Engineer: A tryptophan sits on a helix of the target site, with glutamates and a methionine close by. The target is TsaE, a tRNA threonylcarbamoyladenosine biosynthesis protein from Pseudomonadota.

Its sequence is: MNVFLADEAETLAFAGRFFAERVRPGWVVYLHGQLGAGKTTFVRGCLRATGYQGIVKSPTYTLVEEYRLDNGLTLYHFDLYRLNDSSELEWMGIRDYFRPDSIAFIEWPERGAGLLPAPDAEVALKPQGQGRVIGLTEASSTTAD

The starting minibinder, 86 residues long, is: QLERLIKQMELLRQAFSHLYKGKPGEMSGEEIEVVRSLAADDDEAEAMFERLLSGGVSSEEERKEVVRELYSRLQKKLARKIREAQ

This is the structural model for those sequences.
């Protein structure tokens, strides 16, 4: 689906609804878009839906940031923009982050091609005027009975 | 202080690239110092680092496991310091 979001406030609100209504334990979400397209704002909106009130910045230099949630789940926020080569994902132990009790949001997932799990959802952000267009795709239907 | 911590993260990642490849001798003095500084209050981390430096691991698989565990400990410590400085 494609949705136009006029500003940061609308992006935060959309992300919060997406997280509350769609995201499930164990999910992996890919975030696509150019630098400044709103990927980190989307993650911040998701974290705010959990009650997290702190600073959310992309982990550009650390590659991963961890958020312990009140419901016992852990949210991992990855930024692979500065990944040197794919072997770094191996020694950072990337596979250990994708657990049934975790949720992962991955910025620049193409940098980790071959070593990342298939996403449960993909969010593509494209600047448009003062806002952005968000394309949202889920890997499977939500009609699972 | 943030700039210093970011440089330490870069050095840590460079150090672990060498350790993962089984090439501890290619680490710079700065890389060694960052690892030792971050491991200073963790006897298990210090022991892991010494094993990696001395060739005290028996296989490539064991080396990679030790590298991942050591990195996880040190990266979390440094990432917390960076978060607190922001």
């Amino acid at each position: 689906m494609n949705v136009f979001l006029a500003d940061e406030a609308e992006t935060l609100a959309f992300a919060g609804r997406f997280f509350a209504e769609r995201v499930r334990p164990g999910w992996v979400v890919y975030l696509h878009g150019q630098l400044g397209a709103g990927k980190t704002t989307f993650v911040r909106g998701c974290l705010r839906a959990t009650g997290y009130q702190g600073i959310v910045k992309s982990p550009t230099y650390t590659l991963v940031e961890e958020y312990r949630l009140d419901n016992g789940l852990t949210l991992y926020h990855f930024d692979l923009y500065r990944l040197n080569d794919s072997s770094e994902l191996e020694w950072m132990g990337i596979r250990d982050y994708f657990r049934p009790d975790s949720i992962a949001f991955i910025e620049w997932p193409e940098r980790g091609a071959g070593l990342l799990p298939a996403p449960d959802a993909e969010v593509a952000l494209k600047p448009q005027g003062q806002g952005r267009v968000i394309g949202l795709t889920e890997a499977s239907s939500t009609t699972a009975d | 202080q943030l700039e210093r911590l970011i440089k330490q993260m870069e050095l840590l990642r460079q150090a672990f690239s060498h350790l993962y490849k089984g090439k501890p001798g290619e680490m710079s003095g700065e890389e060694i110092e960052v690892v030792r500084s971050l491991a200073a209050d963790d006897d298990e981390a210090e022991a892991m680092f010494e094993r990696l430096l001395s060739g005290g691991v028996s296989s490539e698989e064991e080396r990679k496991e030790v590298v991942r565990e050591l990195y996880s400990r040190l990266q979390k410590k440094l990432a917390r310091k960076i978060r607190e400085a922001q």

How do they meet?

Analyst: All structures and binding outcomes here are computed predictions, not measurements. The binder's helix 1 brings R13, F16 and Y20 against that tryptophan, W91, while helix 4 adds R68 and Y71. Both helices also reach the target loop containing Y61 and T62. Each round edits the incumbent, the best design so far.

Engineer: What comes of F to L at position 16 and Y to F at position 20?

Analyst: The variant is predicted to bind more weakly. Both residues still touch target W91, but leucine offers no aromatic ring, and phenylalanine lacks the hydroxyl that hydrogen-bonds to target E90. Either loss could matter.

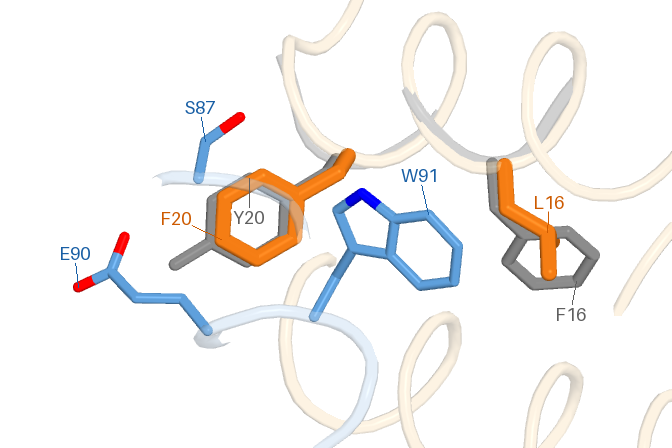
Y to F at position 20 and F to L at position 16 near target S87, E90 and W91, with old side chains gray, new ones orange and target residues blue. The close-ups each come from a single predicted structure, whose polar contacts are dashed; a bond that most other predictions lack is treated as absent in the text.

Engineer: And Q to L at position 86?

Analyst: Weaker binding is predicted. This terminal residue only grazes target K57 in either form. Binder Y20 stops resting against target E90, but the local contacts offer no clear explanation.

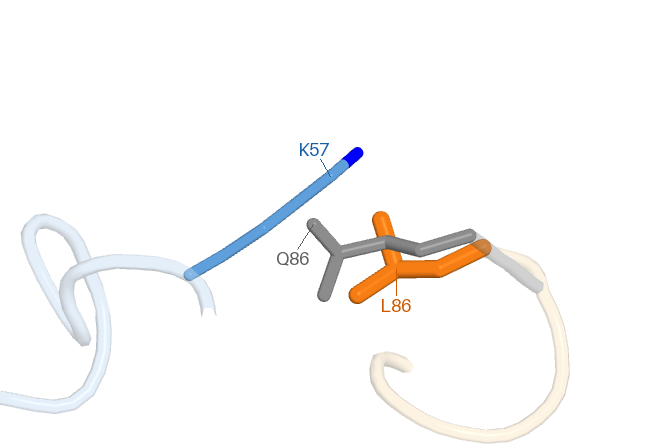
Q to L at position 86, beside target K57.

Engineer: How about Y to D at position 71 with K to R at position 76?

Analyst: That design is predicted to bind far more weakly, and it cannot be reliably placed on the target. In the incumbent, Y71 lies against target W91 and M92, while K76 hardly reaches target E66. Putting a short acid beside those nonpolar groups is the likelier cause, though neither edit is isolated.

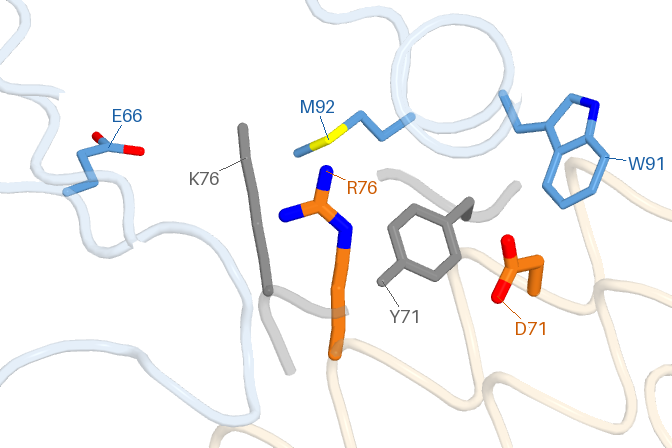
Y to D at position 71 and K to R at position 76, with target E66, W91 and M92.

Engineer: What about I to M at position 6 and R to A at position 13?

Analyst: Binding is expected to weaken. M6 keeps the contact with target Y61. Alanine, however, gives up arginine's salt bridge to target E88, its hydrogen bond to the R82 backbone and its packing against L63 and W91. That probably outweighs a new hydrogen bond from binder Y71 to target E88.

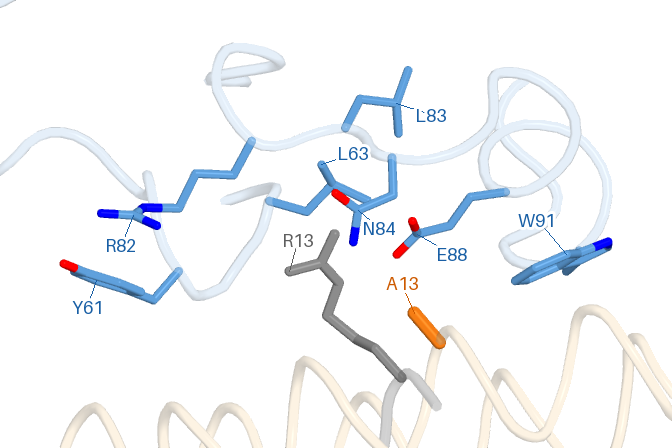
R to A at position 13, near target L63, R82, E88 and W91.

Engineer: Take R to I at position 68 with R to F at position 83.

Analyst: This pair is predicted to bind more tightly, and both edits enter the incumbent. On helix 4, I68 meets target W91 and G93 as arginine does, while F83 trades a salt bridge with target E65 for contact with target I55. Nonpolar side chains may suit these surfaces better, but the credit cannot be divided.

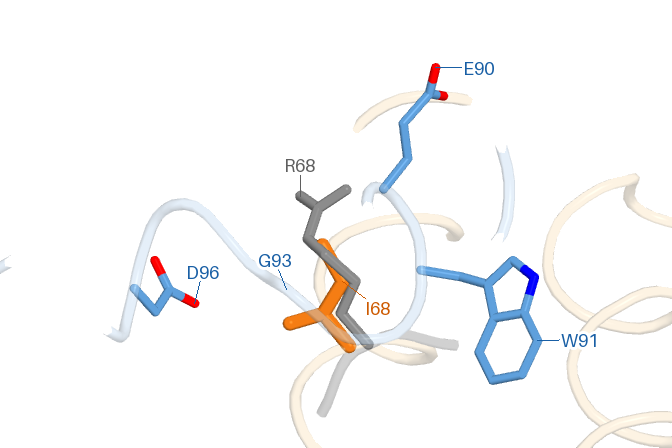
R to I at position 68, near target W91 and G93.

Engineer: What follows from M to S at position 9 and Y to W at position 20?

Analyst: The prediction is weaker binding than the incumbent's. S9 exchanges methionine's packing against target T62 for a hydrogen bond to the Y61 backbone. W20 still covers target E90 and W91 but loses the hydrogen bond to E90. This round alone cannot separate the effects.

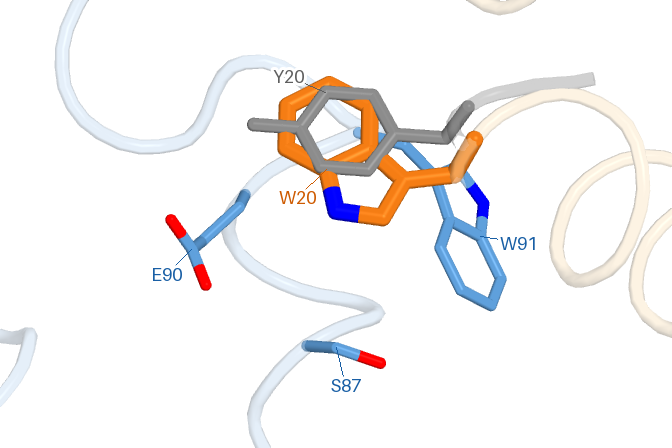
Y to W at position 20, with target S87, E90 and W91.

Engineer: And I to S at position 6, R to Q at position 13 and Y to E at position 20?

Analyst: Together they are predicted to bind much more weakly, with no dependable model of the complex. Serine offers target Y61 less surface, glutamine cannot form a salt bridge with target E88, and glutamate would approach the like-charged target E90. All are plausible costs.

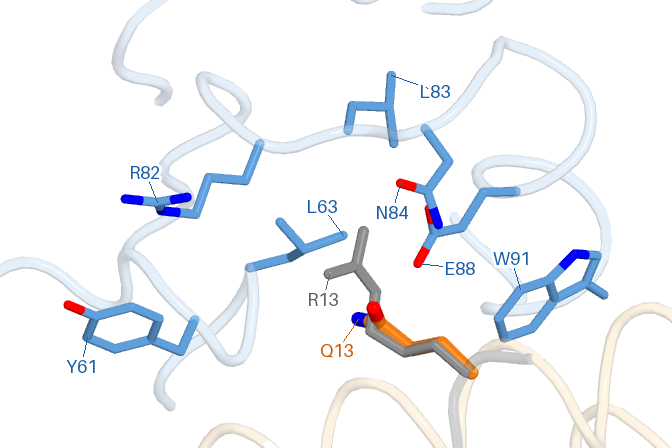
R to Q at position 13, laid onto the earlier design's pose near target R82, E88 and W91.

Engineer: What does R to E at position 13 do alone?

Analyst: Predicted binding is far weaker, and the binder's placement becomes uncertain. An acid replaces the positive partner of target E88, so attraction probably turns into repulsion. Glutamate also cannot donate arginine's hydrogen bond to the target's R82 backbone.

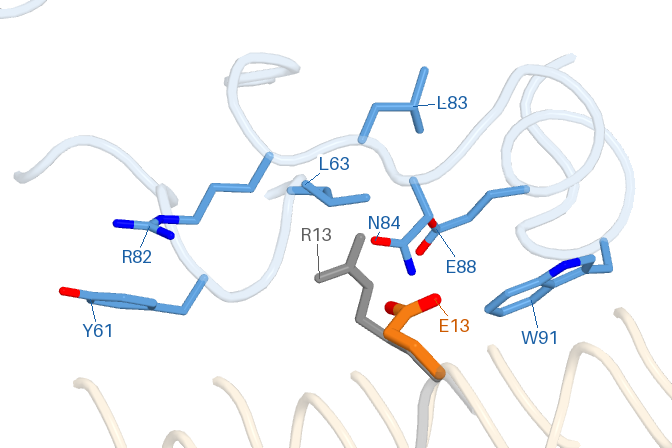
R to E at position 13, overlaid on the earlier design's pose beside target R82 and E88.

Engineer: How does F to Y at position 16 fare?

Analyst: It is predicted to bind far more weakly. Y16 stays against target W91 and even gains hydrogen bonds to the W91 and M92 backbone, while binder Y20 loses its packing with target E90. These contacts hardly explain so large a drop. Perhaps the hydroxyl crowds the site or is costly to strip of water.

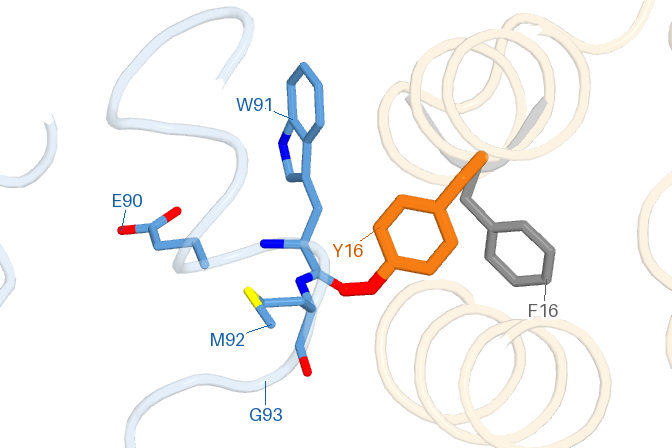
F to Y at position 16, near target W91 and M92.

Engineer: Consider E to K at position 69 with A to N at position 79.

Analyst: Predicted binding is essentially unchanged, so the incumbent stays. Position 69 has no lasting target contact either way. N79 remains against target T62 and adds a hydrogen bond to the V64 backbone, but binder Q75 loses its bond to the T62 backbone. The changes may cancel.

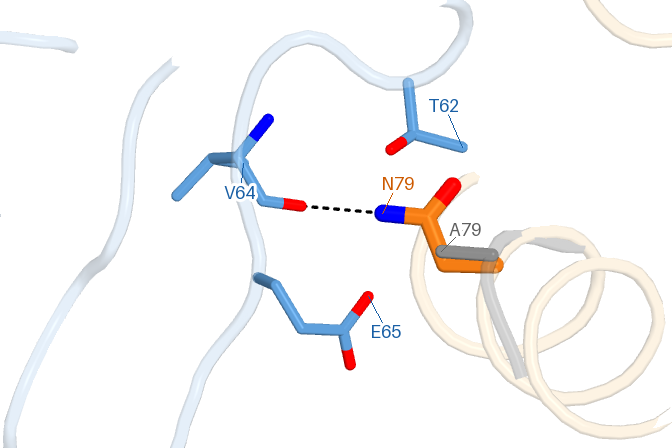
A to N at position 79, with target T62, V64 and E65.

Engineer: What about R to K at position 13, Y to F at position 71 and A to V at position 79?

Analyst: The combination is predicted to bind more weakly. K13 retains arginine's contacts, including the salt bridge to target E88. F71 still meets target W91 and M92, and V79 target T62. With the same partners throughout, the contacts leave the decline unexplained.

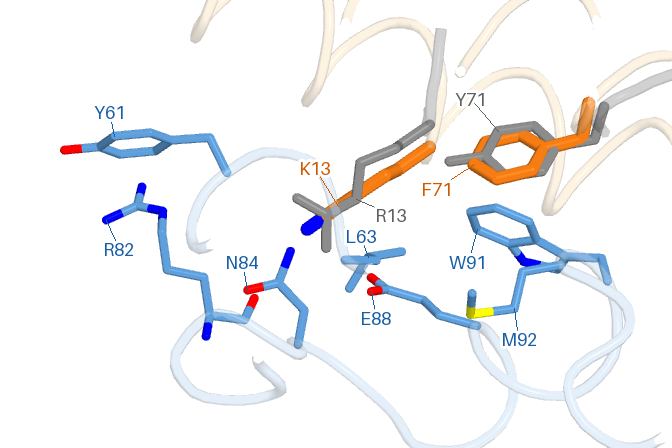
R to K at position 13 and Y to F at position 71, near target E88, W91 and M92.

Engineer: And F to R at position 16, Y to R at position 20 and A to H at position 79?

Analyst: Much weaker binding is predicted, without a trustworthy bound arrangement. Aromatic rings beside target W91 give way to flexible, charged chains, which may dismantle the packing there. Histidine could also crowd target T62.

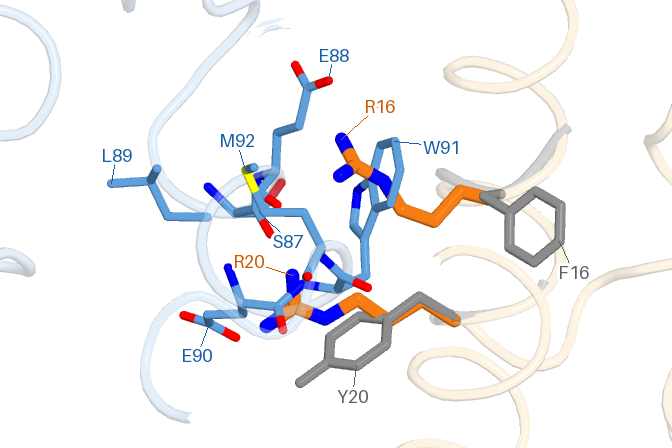
Y to R at position 20 and F to R at position 16, laid onto the earlier design's pose near target E90 and W91.

Engineer: What happens with M to Q at position 9 plus F to Y at position 16?

Analyst: This variant is predicted to bind far more weakly. Q9 shifts from target T62 to Y61, hydrogen-bonding to its backbone, Y16 stays on target W91, and binder F83 picks up target K57. Since Y16 alone produces a large drop, it is the main suspect.

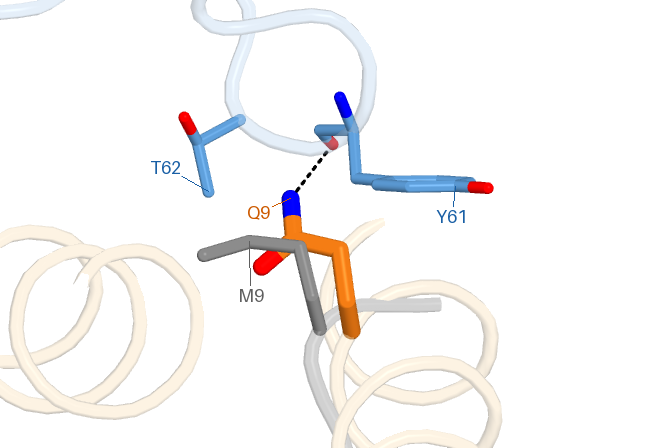
M to Q at position 9, beside target Y61 and T62.

Engineer: And Y to W at position 20 by itself?

Analyst: Tighter binding is predicted, and W20 joins the incumbent. It lies against target E90 and W91, where its broader ring may more than repay the lost hydrogen bond to E90. That points to S9 as the liability in the earlier pairing.

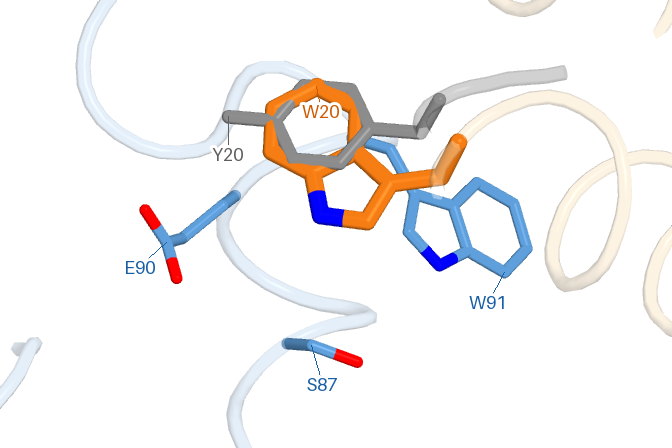
Y to W at position 20, near target S87, E90 and W91.

Engineer: How about M to T at position 9 and F to R at position 83?

Analyst: The result is predicted to bind more weakly. T9 touches target Y61 in place of T62. R83 restores the salt bridge to target E65 but gives up phenylalanine's packing against I55 and E65. Both edits remove nonpolar surface, and either could be responsible.

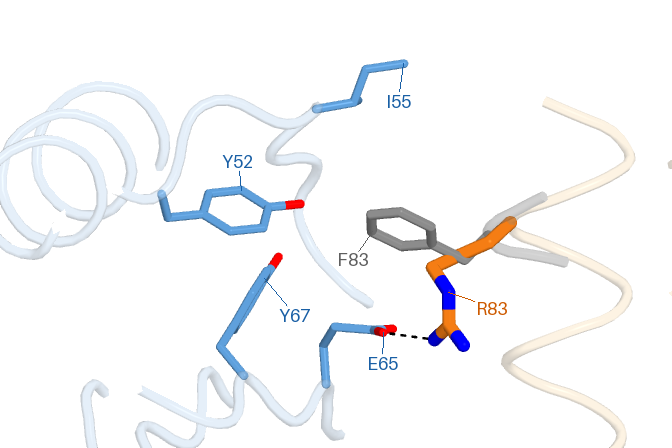
F to R at position 83, near target I55 and E65.

Engineer: What of F to V at position 16 with S to V at position 17?

Analyst: Binding is expected to be far weaker. Both valines contact target W91, which S17 only brushes, so no lost partner explains it. Small branched side chains may be poor substitutes for phenylalanine's flat ring, or V17 may crowd the site.

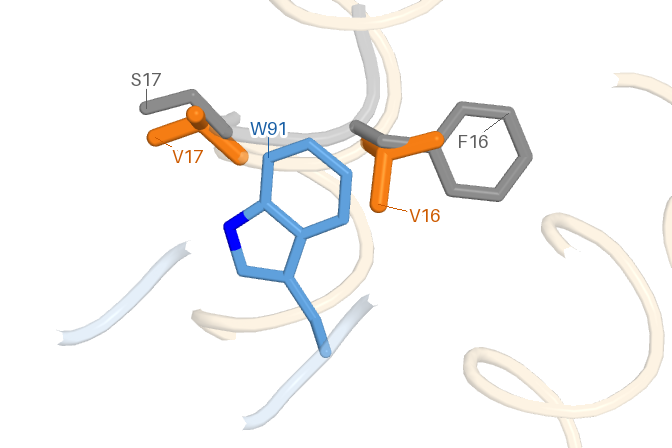
F to V at position 16 and S to V at position 17, beside target W91.

Engineer: Take M to N at position 9 and Y to K at position 71.

Analyst: That pair is predicted to bind much more weakly. N9 leaves target T62 for a hydrogen bond to the Y61 backbone, and binder R13 loses contact with target L63. K71 still lies along target W91 and M92, but a charged chain probably suits them less than a ring does.

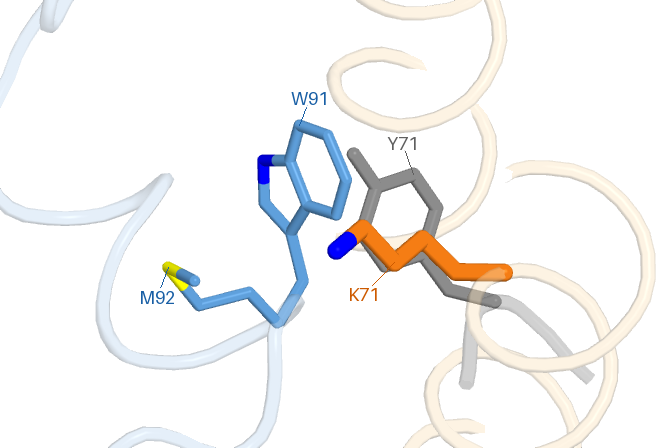
Y to K at position 71, with target W91 and M92.

Engineer: And R to Y at position 13, F to I at position 16 and S to I at position 17?

Analyst: The prediction is far weaker binding, with no reliable pose to inspect. Tyrosine cannot supply the charge that pairs with target E88, and the branched isoleucines may fit poorly against target W91.

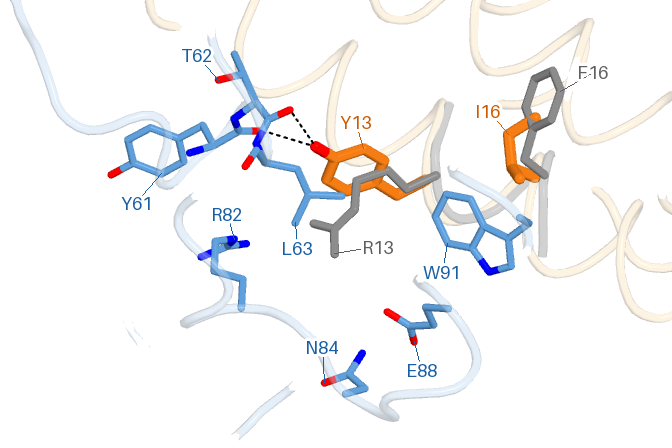
R to Y at position 13 and F to I at position 16, overlaid on the earlier design's pose near target E88 and W91.

Engineer: What comes of E to M at position 10, V to L at position 67 and Q to H at position 75?

Analyst: This design is predicted to bind more tightly and becomes the incumbent. M10 reaches target Y61, where E10 has no steady contact, and L67 settles against target W91, which valine only skims. H75 keeps the hydrogen bond to the target backbone at T62 but drops the one at V64, while binder R13 gains one at Y61. Added nonpolar packing is a plausible reason, though no edit is isolated.

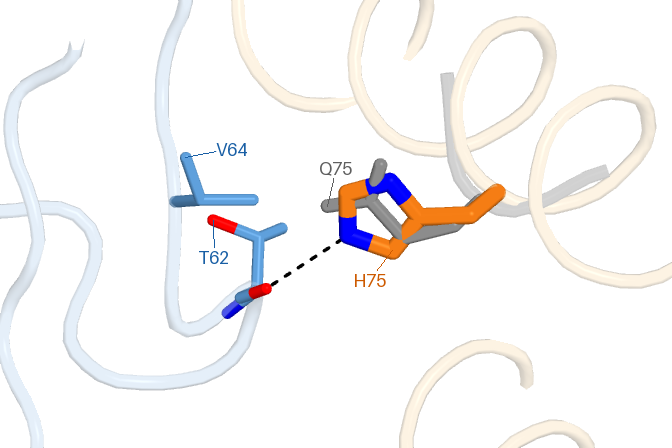
Q to H at position 75, beside target T62 and V64.

Engineer: Which design is best overall?

Analyst: That incumbent, which is predicted to bind far more tightly than the start, with a confidently modelled interface. It carries M10, W20, L67, I68, H75 and F83.

Its sequence is: QLERLIKQMMLLRQAFSHLWKGKPGEMSGEEIEVVRSLAADDDEAEAMFERLLSGGVSSEEERKEVLIELYSRLHKKLARKIFEAQ

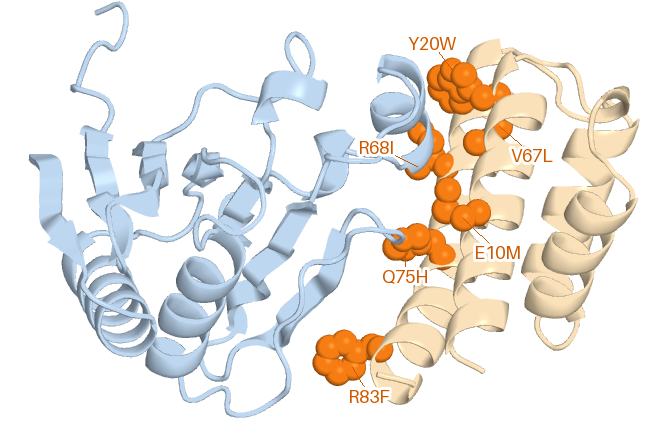
The whole final complex, with the target pale blue, the binder pale orange and side chains that differ from the start as orange spheres.

Engineer: So what does this target want from a binder?

Analyst: The predictions favor aromatic and aliphatic side chains around target W91, supplied by binder F16, W20, L67, I68 and Y71. Single edits support phenylalanine over tyrosine at position 16 and tryptophan over tyrosine at position 20. Beside that cluster, they favor arginine at position 13, pairing with target E88 and hydrogen-bonding to the target backbone.

Along the target's Y61 and T62, the favored design uses nonpolar I6, M9, M10 and A79, plus a hydrogen bond from H75, while F83 rests against target E65. The support for M10, L67, I68, H75 and F83 comes from grouped edits only.

The predictions argue against an acid at position 13 or a hydroxyl on the ring at position 16. Less directly, they disfavor smaller side chains at position 16, charges at positions 16, 20 and 71, and polar replacements for M9. An extra hydrogen bond is no assurance of tighter predicted binding here, especially when it comes at the expense of packing.